# Editing a nanobody against a bacterial sulfurtransferase

Target, a bacterial sulfurtransferase: MLDLSILETLDFDDDGFMTDADAWTPEIGSAIAHVLEIELTDRHWEVIEFSREEYSENGDAPTLRRITKRLNLPTKELYGLFPGGPAKIAAKIAGLPKPTGCI

Starting nanobody, numbered sequentially along the chain: EVQLVESGGGVVQPGRSLRLSCAASGFKFGFHTMHWVRQAPGKGLEWIGNIGLSGSTYYNPSLKSLVTISRDDSTNTLYLQMNSLRAEDTAIYYCARYSFSRGILLYWGKGTLVTVSS

Co-folded model of the target and the binder:
Amino acid sequence: MLDLSILETLDFDDDGFMTDADAWTPEIGSAIAHVLEIELTDRHWEVIEFSREEYSENGDAPTLRRITKRLNLPTKELYGLFPGGPAKIAAKIAGLPKPTGCI
Amino acid sequence: EVQLVESGGGVVQPGRSLRLSCAASGFKFGFHTMHWVRQAPGKGLEWIGNIGLSGSTYYNPSLKSLVTISRDDSTNTLYLQMNSLRAEDTAIYYCARYSFSRGILLYWGKGTLVTVSS
Repeated sequence: MLDLSILETLDFDDDGFMTDADAWTPEIGSAIAHVLEIELTDRHWEVIEFSREEYSENGDAPTLRRITKRLNLPTKELYGLFPGGPAKIAAKIAGLPKPTGCI
Repeated sequence: EVQLVESGGGVVQPGRSLRLSCAASGFKFGFHTMHWVRQAPGKGLEWIGNIGLSGSTYYNPSLKSLVTISRDDSTNTLYLQMNSLRAEDTAIYYCARYSFSRGILLYWGKGTLVTVSS
């Protein structure tokens, strides 16, 4: 059962990004997606997992171009998964700090 | 240090079932897509399937009816259930953690040998 109350103890910045990526869990990701009215599919989870791995290795969420190239996802498909700014929305759901100006 | 240790292999008669385990340590197991791969004697690697963060599974179509992958994130353990085993299922079975950033199965266990023999 999805429990949205788990979000109440987390720190989000003014733009809705988590400030501490280490506090994230997949359950938190599901709760954030629910608030954003996005139903997570397996393709969403691949983008989320990739985004967190990139952040762990590079210190920032991946750009849209990096996501499309590495995951072999056409740009149109990525916008379908995360409407309204796919790199930004994916980073929010992945519990990452606000991406630097490359979104 | 990422470590993956498979267990549960051995000699088993045709037609029987077997469950393999993969104990994970050194990383946040529940945050990663995990795979099973096997290699029969004298053959190349054969992908069996994977299981993602949500618990969704994908299987090699040729093996789909014979195997089930599951995970227990509370014990950091990945499982492979194999049913109706045949001689051609004799192989070393590996668990592996996928890296999306690298596009490969980056971390592998040492494998566990399953021999299907009468």

All structures and binding effects described here are computed predictions, with no measurement behind them.

1. Problem: What does F31L/T33K do in the nanobody's CDR1 loop? Solution: It brings a large predicted loss. In the starting design, F31 rests against target W24, T25 and P26, while T33 hydrogen-bonds to target E49 through both backbone and side chain. The variant cannot be placed reliably on the target. Losing the aromatic ring, the small hydroxyl side chain or both could be responsible, and the starting design remains the current lead.

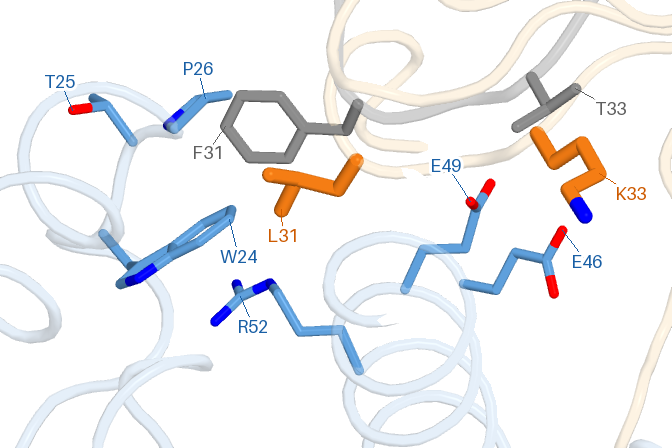
F31L/T33K near target W24, T25, P26 and E49, with old side chains in gray, new ones in orange and target residues in blue. Throughout, dashed lines are the polar contacts of just the one model drawn; only those that persist from model to model count as bonds in the text.

2. Problem: How does S101K in CDR3 fare? Solution: The edit is predicted to be strongly deleterious. The serine hydrogen-bonds to target E54, and its backbone bonds to target R70. A lysine might seem a natural partner for the nearby glutamate, yet no dependable binding arrangement emerges. This spot may suit a short hydrogen-bonding group better than a long, charged one.

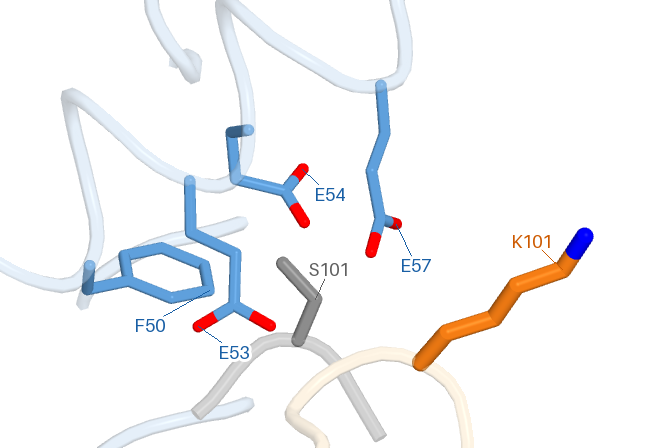
S101K laid onto the earlier design's pose, beside target F50, E53, E54 and E57.

3. Problem: What happens with L53K/S101K, which spans CDR2 and CDR3? Solution: The result is a large predicted loss. Binder L53 lies against target W45 and E49, so this variant puts a charge in place of a hydrophobic contact while also removing the serine that bonds to target E54. Its position on the target is uncertain. Because S101K is already damaging alone, the effect of L53K cannot be separated out.

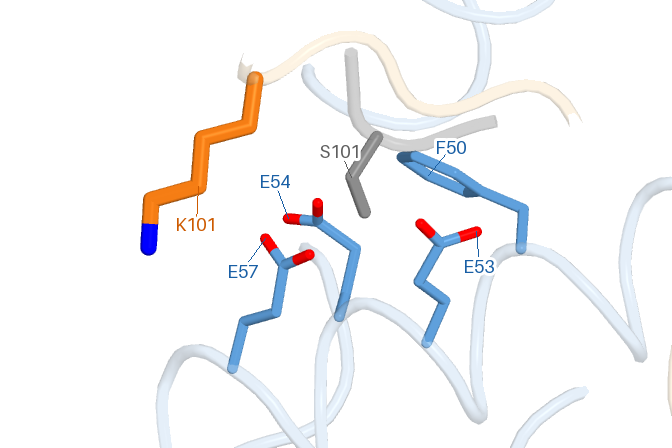
The S101K edit of this variant, laid onto the earlier design's pose near target F50, E53, E54 and E57.

4. Problem: What comes of F31W/S54G, in CDR1 and CDR2? Solution: The pair gives a predicted gain and becomes the current lead. Where F31 meets target W24, T25 and P26, the larger W31 meets target D22, W24 and R52. It also hydrogen-bonds to the backbone of target W24, something an indole NH can do and a phenyl ring cannot. At binder position 54, glycine gives up most of serine's contact with target W45. The tryptophan is a plausible source of the gain, but neither edit is tested alone.

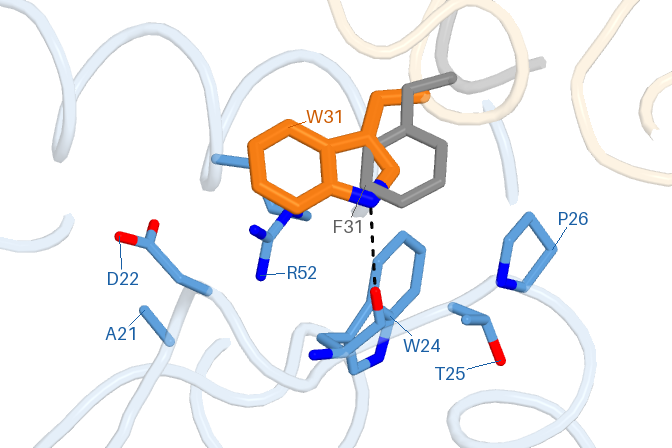
F31W with target D22, W24, T25, P26 and R52.

5. Problem: How does L53V in CDR2 affect the design? Solution: It is predicted to be deleterious. Leucine contacts target W45 and E49, whereas the shorter valine contacts target P26 and W45. The change also reaches binder W31, which shifts onto target T25 and P26 and loses target D22, R52 and the hydrogen bond to W24. Leucine's length may help hold the neighboring CDR1 in place on the target.

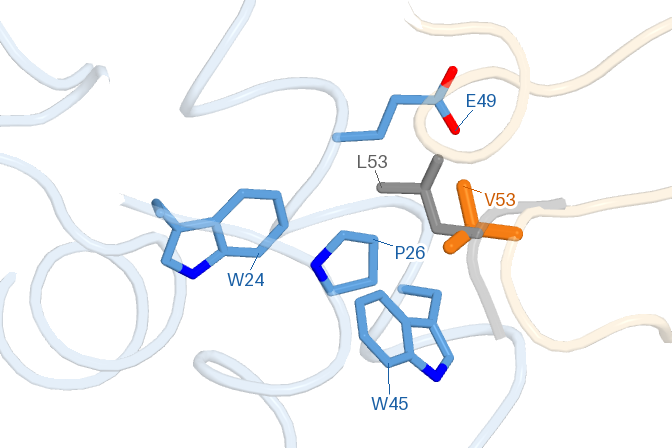
L53V among target W24, P26, W45 and E49.

6. Problem: What is the effect of R102S in CDR3? Solution: It is predicted to be neutral, so the current lead keeps its arginine. R102 forms a salt bridge with target E57, and serine makes no lasting contact. Nearby, binder S99 loses its hydrogen bond to target E53, while binder F100 gains packing against that residue. Either the salt bridge contributes little or these changes offset one another.

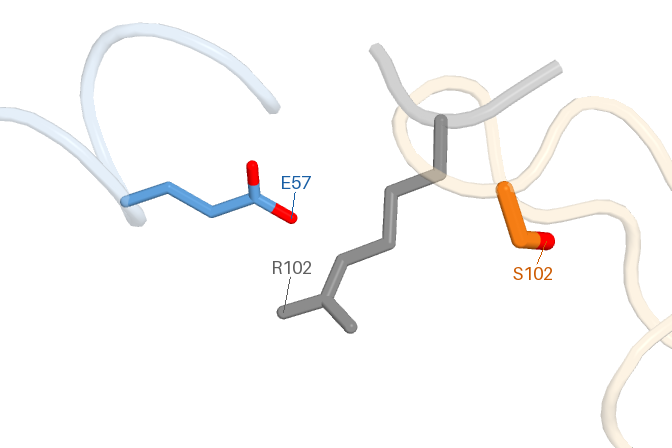
R102S beside target E57.

7. Problem: What does F100Y do in CDR3? Solution: Predicted binding is essentially unchanged, and F100 stays. Both rings sit against target E46, E49, F50 and L71, and both residues hydrogen-bond to target E53 through the backbone. The aromatic ring they share seems to be what suits this helical surface, with the added hydroxyl finding no new partner.

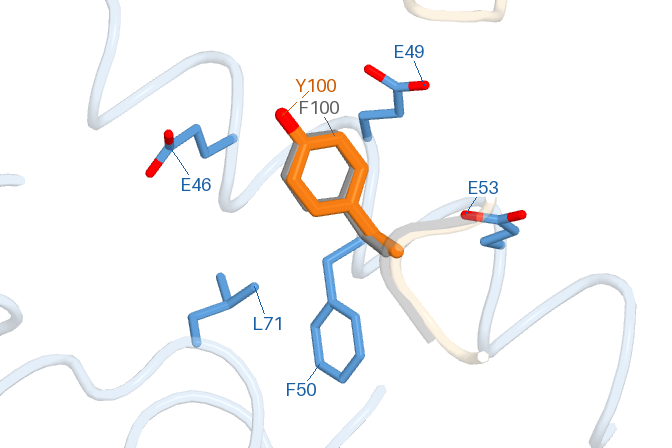
F100Y with target E46, E49, F50, E53 and L71.

8. Problem: How does W31R/Y58E, in CDR1 and CDR2, compare with the current lead? Solution: It shows a large predicted loss. The variant removes the tryptophan that lies against target D22, W24 and R52, along with the tyrosine that touches and hydrogen-bonds to target D42. No trustworthy complex is modelled. A glutamate beside target D42 could be repelled, but losing the tryptophan could matter as much.

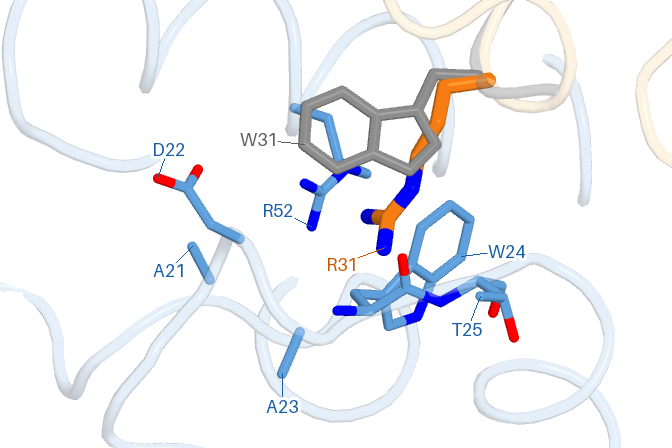
W31R laid onto the earlier design's pose, near target D22, W24 and R52.

9. Problem: What follows from Y98R in CDR3? Solution: This single edit is predicted to be strongly deleterious. Y98 only grazes target E49 and E53, and the arginine variant has no well-defined placement, so direct contacts do not explain the size of the loss. The tyrosine may support the shape of the loop.

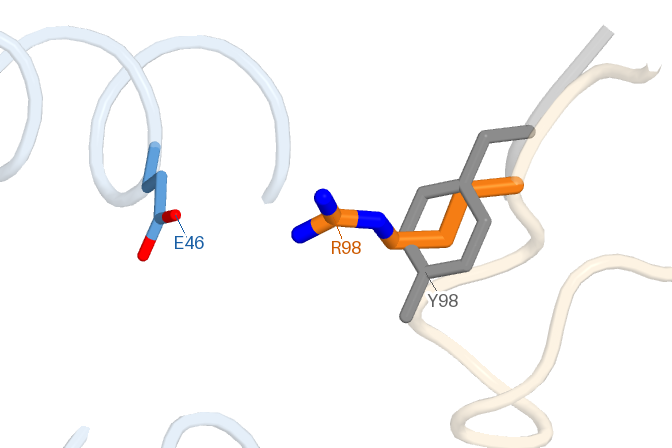
Y98R near target E46.

10. Problem: What happens with T33H in CDR1? Solution: A large loss is predicted. Threonine holds target E49 with backbone and side-chain hydrogen bonds, and with histidine the nanobody no longer docks convincingly. Histidine can form hydrogen bonds too, but its ring is bulkier and presents them at different angles. A close fit around a small side chain would explain this, and agrees with the earlier variant containing T33K.

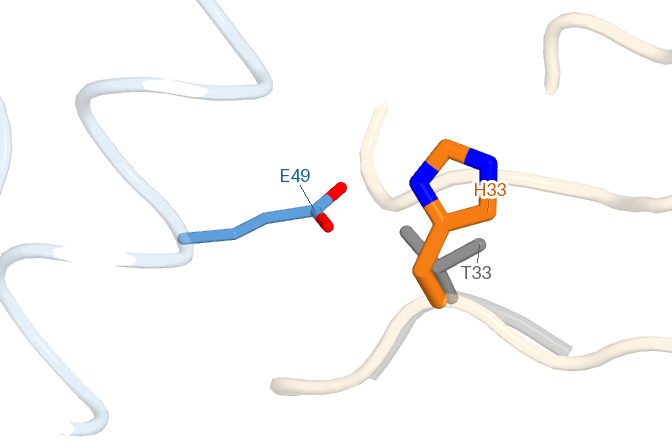
T33H beside target E49.

11. Problem: How does H32Y in CDR1 fare? Solution: It is predicted to be beneficial and joins the current lead. Histidine brushes target E49 and E53, while tyrosine brushes only E49, so the contacts do not account for the gain. The larger ring might steady the loop between binder W31 and T33, both of which engage the target directly.

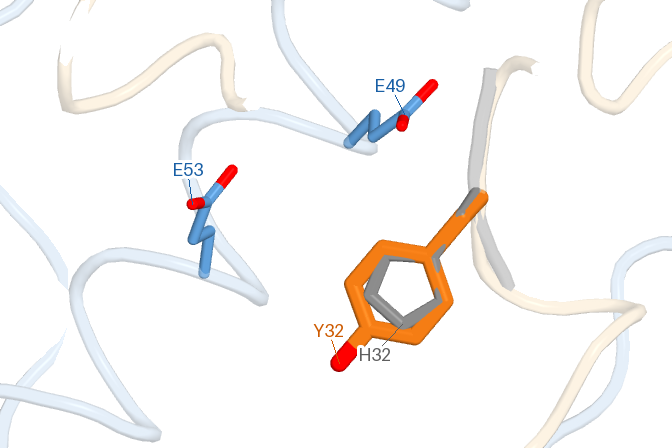
H32Y near target E49 and E53.

12. Problem: What does W31I/F100H do across CDR1 and CDR3? Solution: It produces a large predicted loss, leaving the binding mode unresolved. Isoleucine lacks the broad ring that covers target D22, W24 and R52, and has no side-chain donor for the backbone of W24. Histidine is smaller and more polar than the phenylalanine lying against target E46, E49 and F50. Either change could be costly.

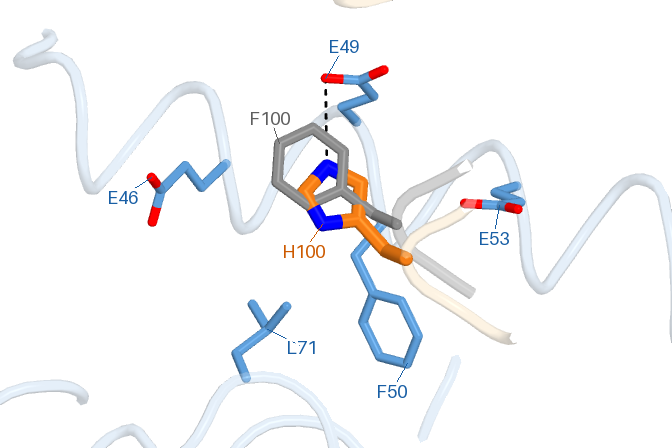
F100H with target E46, E49, F50, E53 and L71.

13. Problem: What comes of T33H/F100N, also in CDR1 and CDR3? Solution: The pair is predicted to be strongly deleterious. It replaces the threonine bonded to target E49 and the ring resting on target E46, E49 and F50, and no reliable interface results. Asparagine offers little nonpolar surface, but T33H alone already causes a large loss, so this variant says little about position 100.

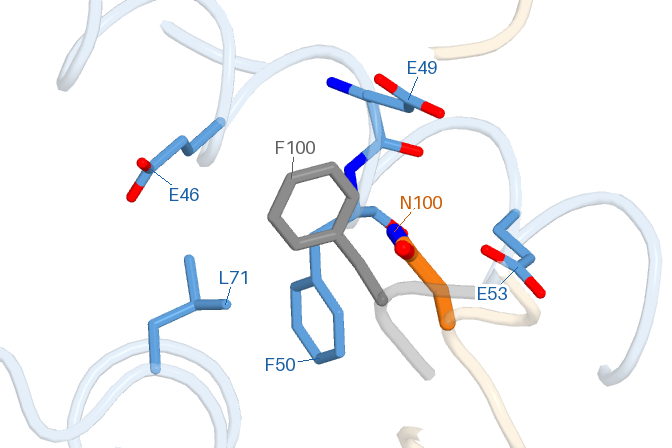
F100N laid onto the earlier design's pose, among target E46, E49, F50, E53 and L71.

14. Problem: What is the effect of F29I in CDR1? Solution: It yields a predicted gain and is carried into the current lead. Neither phenylalanine nor isoleucine makes sustained contact with the target here. Elsewhere, binder K28 gains a hydrogen bond to the backbone of target D22, and binder W31 loses contact with target R52. The benefit is probably indirect, with a smaller hydrophobic side chain letting the loop settle differently.

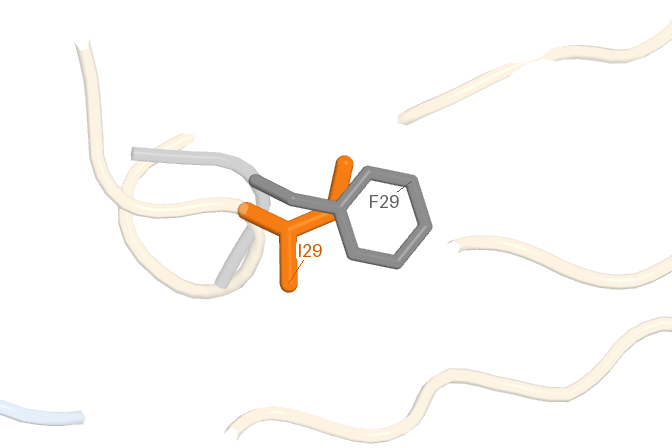
F29I, with no target residue close enough to be drawn.

15. Problem: How does K28F/S101H, in CDR1 and CDR3, affect the design? Solution: The outcome is a predicted loss. F28 leans on target T25 but gives up lysine's hydrogen bond to the backbone of target D22. H101 keeps serine's contacts with target E53, E54 and R70 and adds packing against E57. The missing bond or the extra bulk at position 101 may outweigh the new packing, though this variant cannot tell them apart.

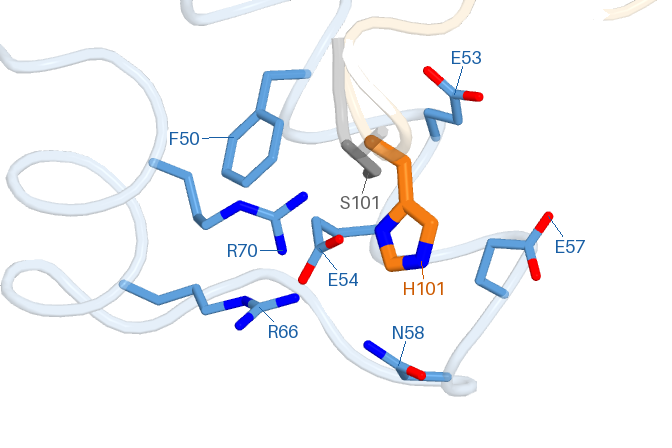
S101H with target F50, E53, E54, E57 and R70.

16. Problem: What happens with L53G/S56R in CDR2? Solution: It is predicted to be strongly deleterious. In the current lead, L53 fits against target W24, P26, W45 and E49, whereas glycine only skims P26 and W45. R56 replaces serine's hydrogen bond to target D42 with packing and a salt bridge. Binder W31, Y32 and S101 also gain contacts with target R52, E49 and F50, respectively. Losing leucine's hydrophobic bulk may outweigh all of this, in line with L53V, although S56R could contribute.

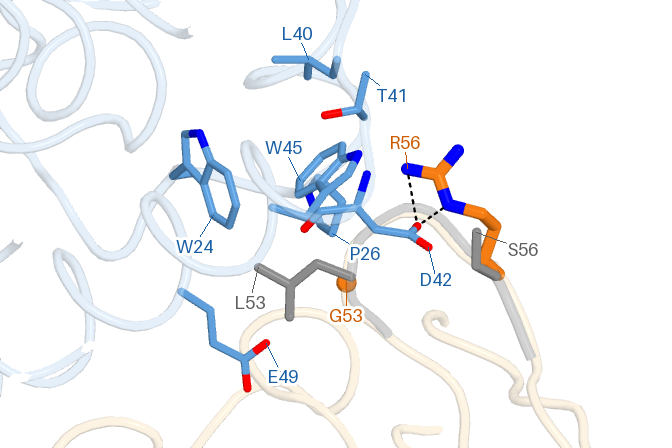
L53G/S56R near target W24, P26, D42, W45 and E49.

17. Problem: What does Y58K do in CDR2? Solution: It leads to a predicted loss. Tyrosine both rests against target D42 and hydrogen-bonds to it, while lysine forms a salt bridge with target E46 instead. Binder L53 also loses contact with target P26. A flexible charge pair appears to be a poor trade for a ring that supplies packing and a hydrogen bond together.

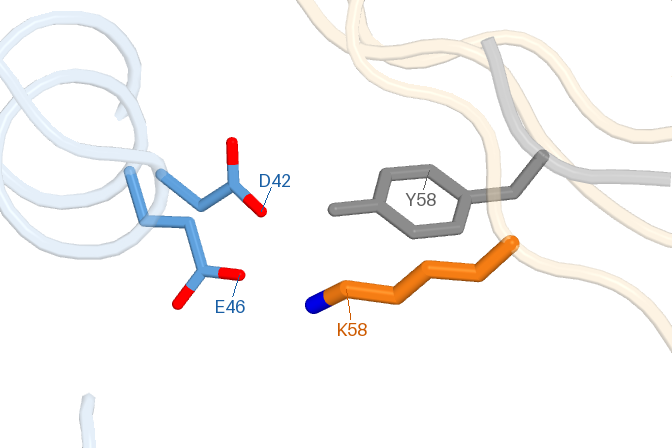
Y58K with target D42 and E46.

18. Problem: How does S56N/S101W fare across CDR2 and CDR3? Solution: The variant is predicted to be deleterious. N56 hydrogen-bonds to target D42 just as serine does. W101 retains the interactions with target E53, E54 and R70 and adds packing against F50, E54 and E57. These contacts give no clear reason for the loss. A preference for a small residue at position 101 would fit the lysine, histidine and tryptophan variants, but a cost from S56N cannot be excluded.

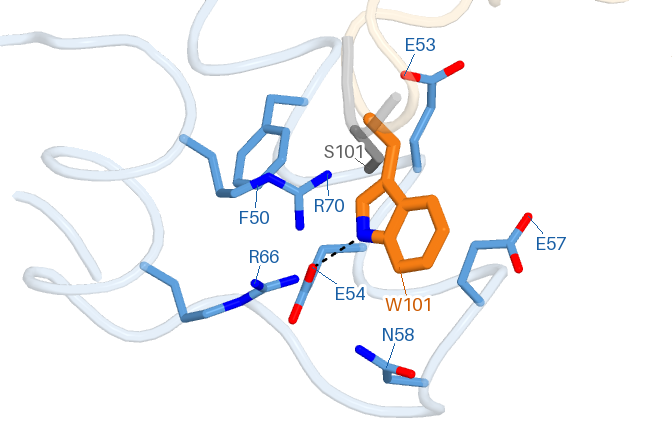
S101W among target F50, E53, E54, E57 and R70.

19. Problem: What follows from Y32T in CDR1? Solution: The edit causes a large predicted loss. In the current lead, Y32 lies against target E53, while threonine loses that contact and makes only a glancing one with target E49. Together with the gain from H32Y, this suggests that a large aromatic ring is useful here, perhaps for loop support as much as for direct contact.

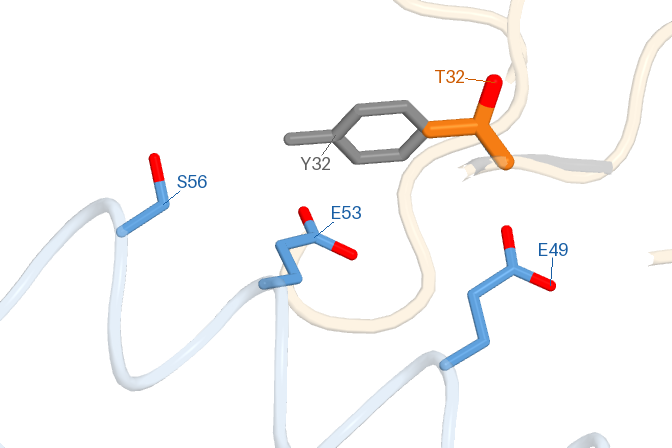
Y32T near target E49, E53 and S56.

The best design overall carries F29I/F31W/H32Y/S54G, with a large predicted gain over the start and a confidently modelled interface.

Final nanobody: EVQLVESGGGVVQPGRSLRLSCAASGFKIGWYTMHWVRQAPGKGLEWIGNIGLGGSTYYNPSLKSLVTISRDDSTNTLYLQMNSLRAEDTAIYYCARYSFSRGILLYWGKGTLVTVSS

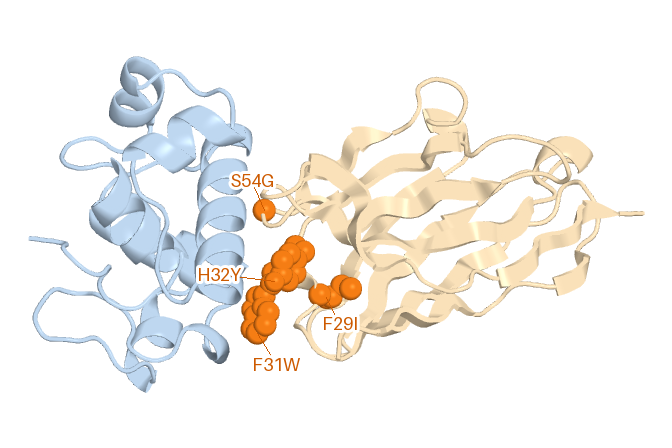
The whole final complex, with the target in pale blue, the binder in pale orange and the side chains that differ from the start as orange spheres.

Against this target, the predictions favor aromatic and hydrophobic packing interspersed with small hydrogen-bonding residues. In CDR1, that means binder W31 against target D22 and W24, Y32 against target E53, and a compact T33 bonded to target E49. Isoleucine is preferred to phenylalanine at position 29, where it seems to help binder K28 reach the backbone of target D22.

In CDR2, the favored design keeps a full-length leucine at position 53 against target W24, P26, W45 and E49, with binder S56 and Y58 bonded to target D42. In CDR3, phenylalanine or tyrosine at position 100 covers target E46, E49, F50 and L71. The flanking serines, S99 and S101, supply hydrogen bonds to target E53, E54 and R70, while the salt bridge from binder R102 appears dispensable.

The predictions argue against enlarging binder positions 33 and 101 or shrinking positions 32 and 53. They also discourage adding positive charge simply because the target surface is acidic: every variant that introduces lysine or arginine shows a predicted loss, even when a new salt bridge forms.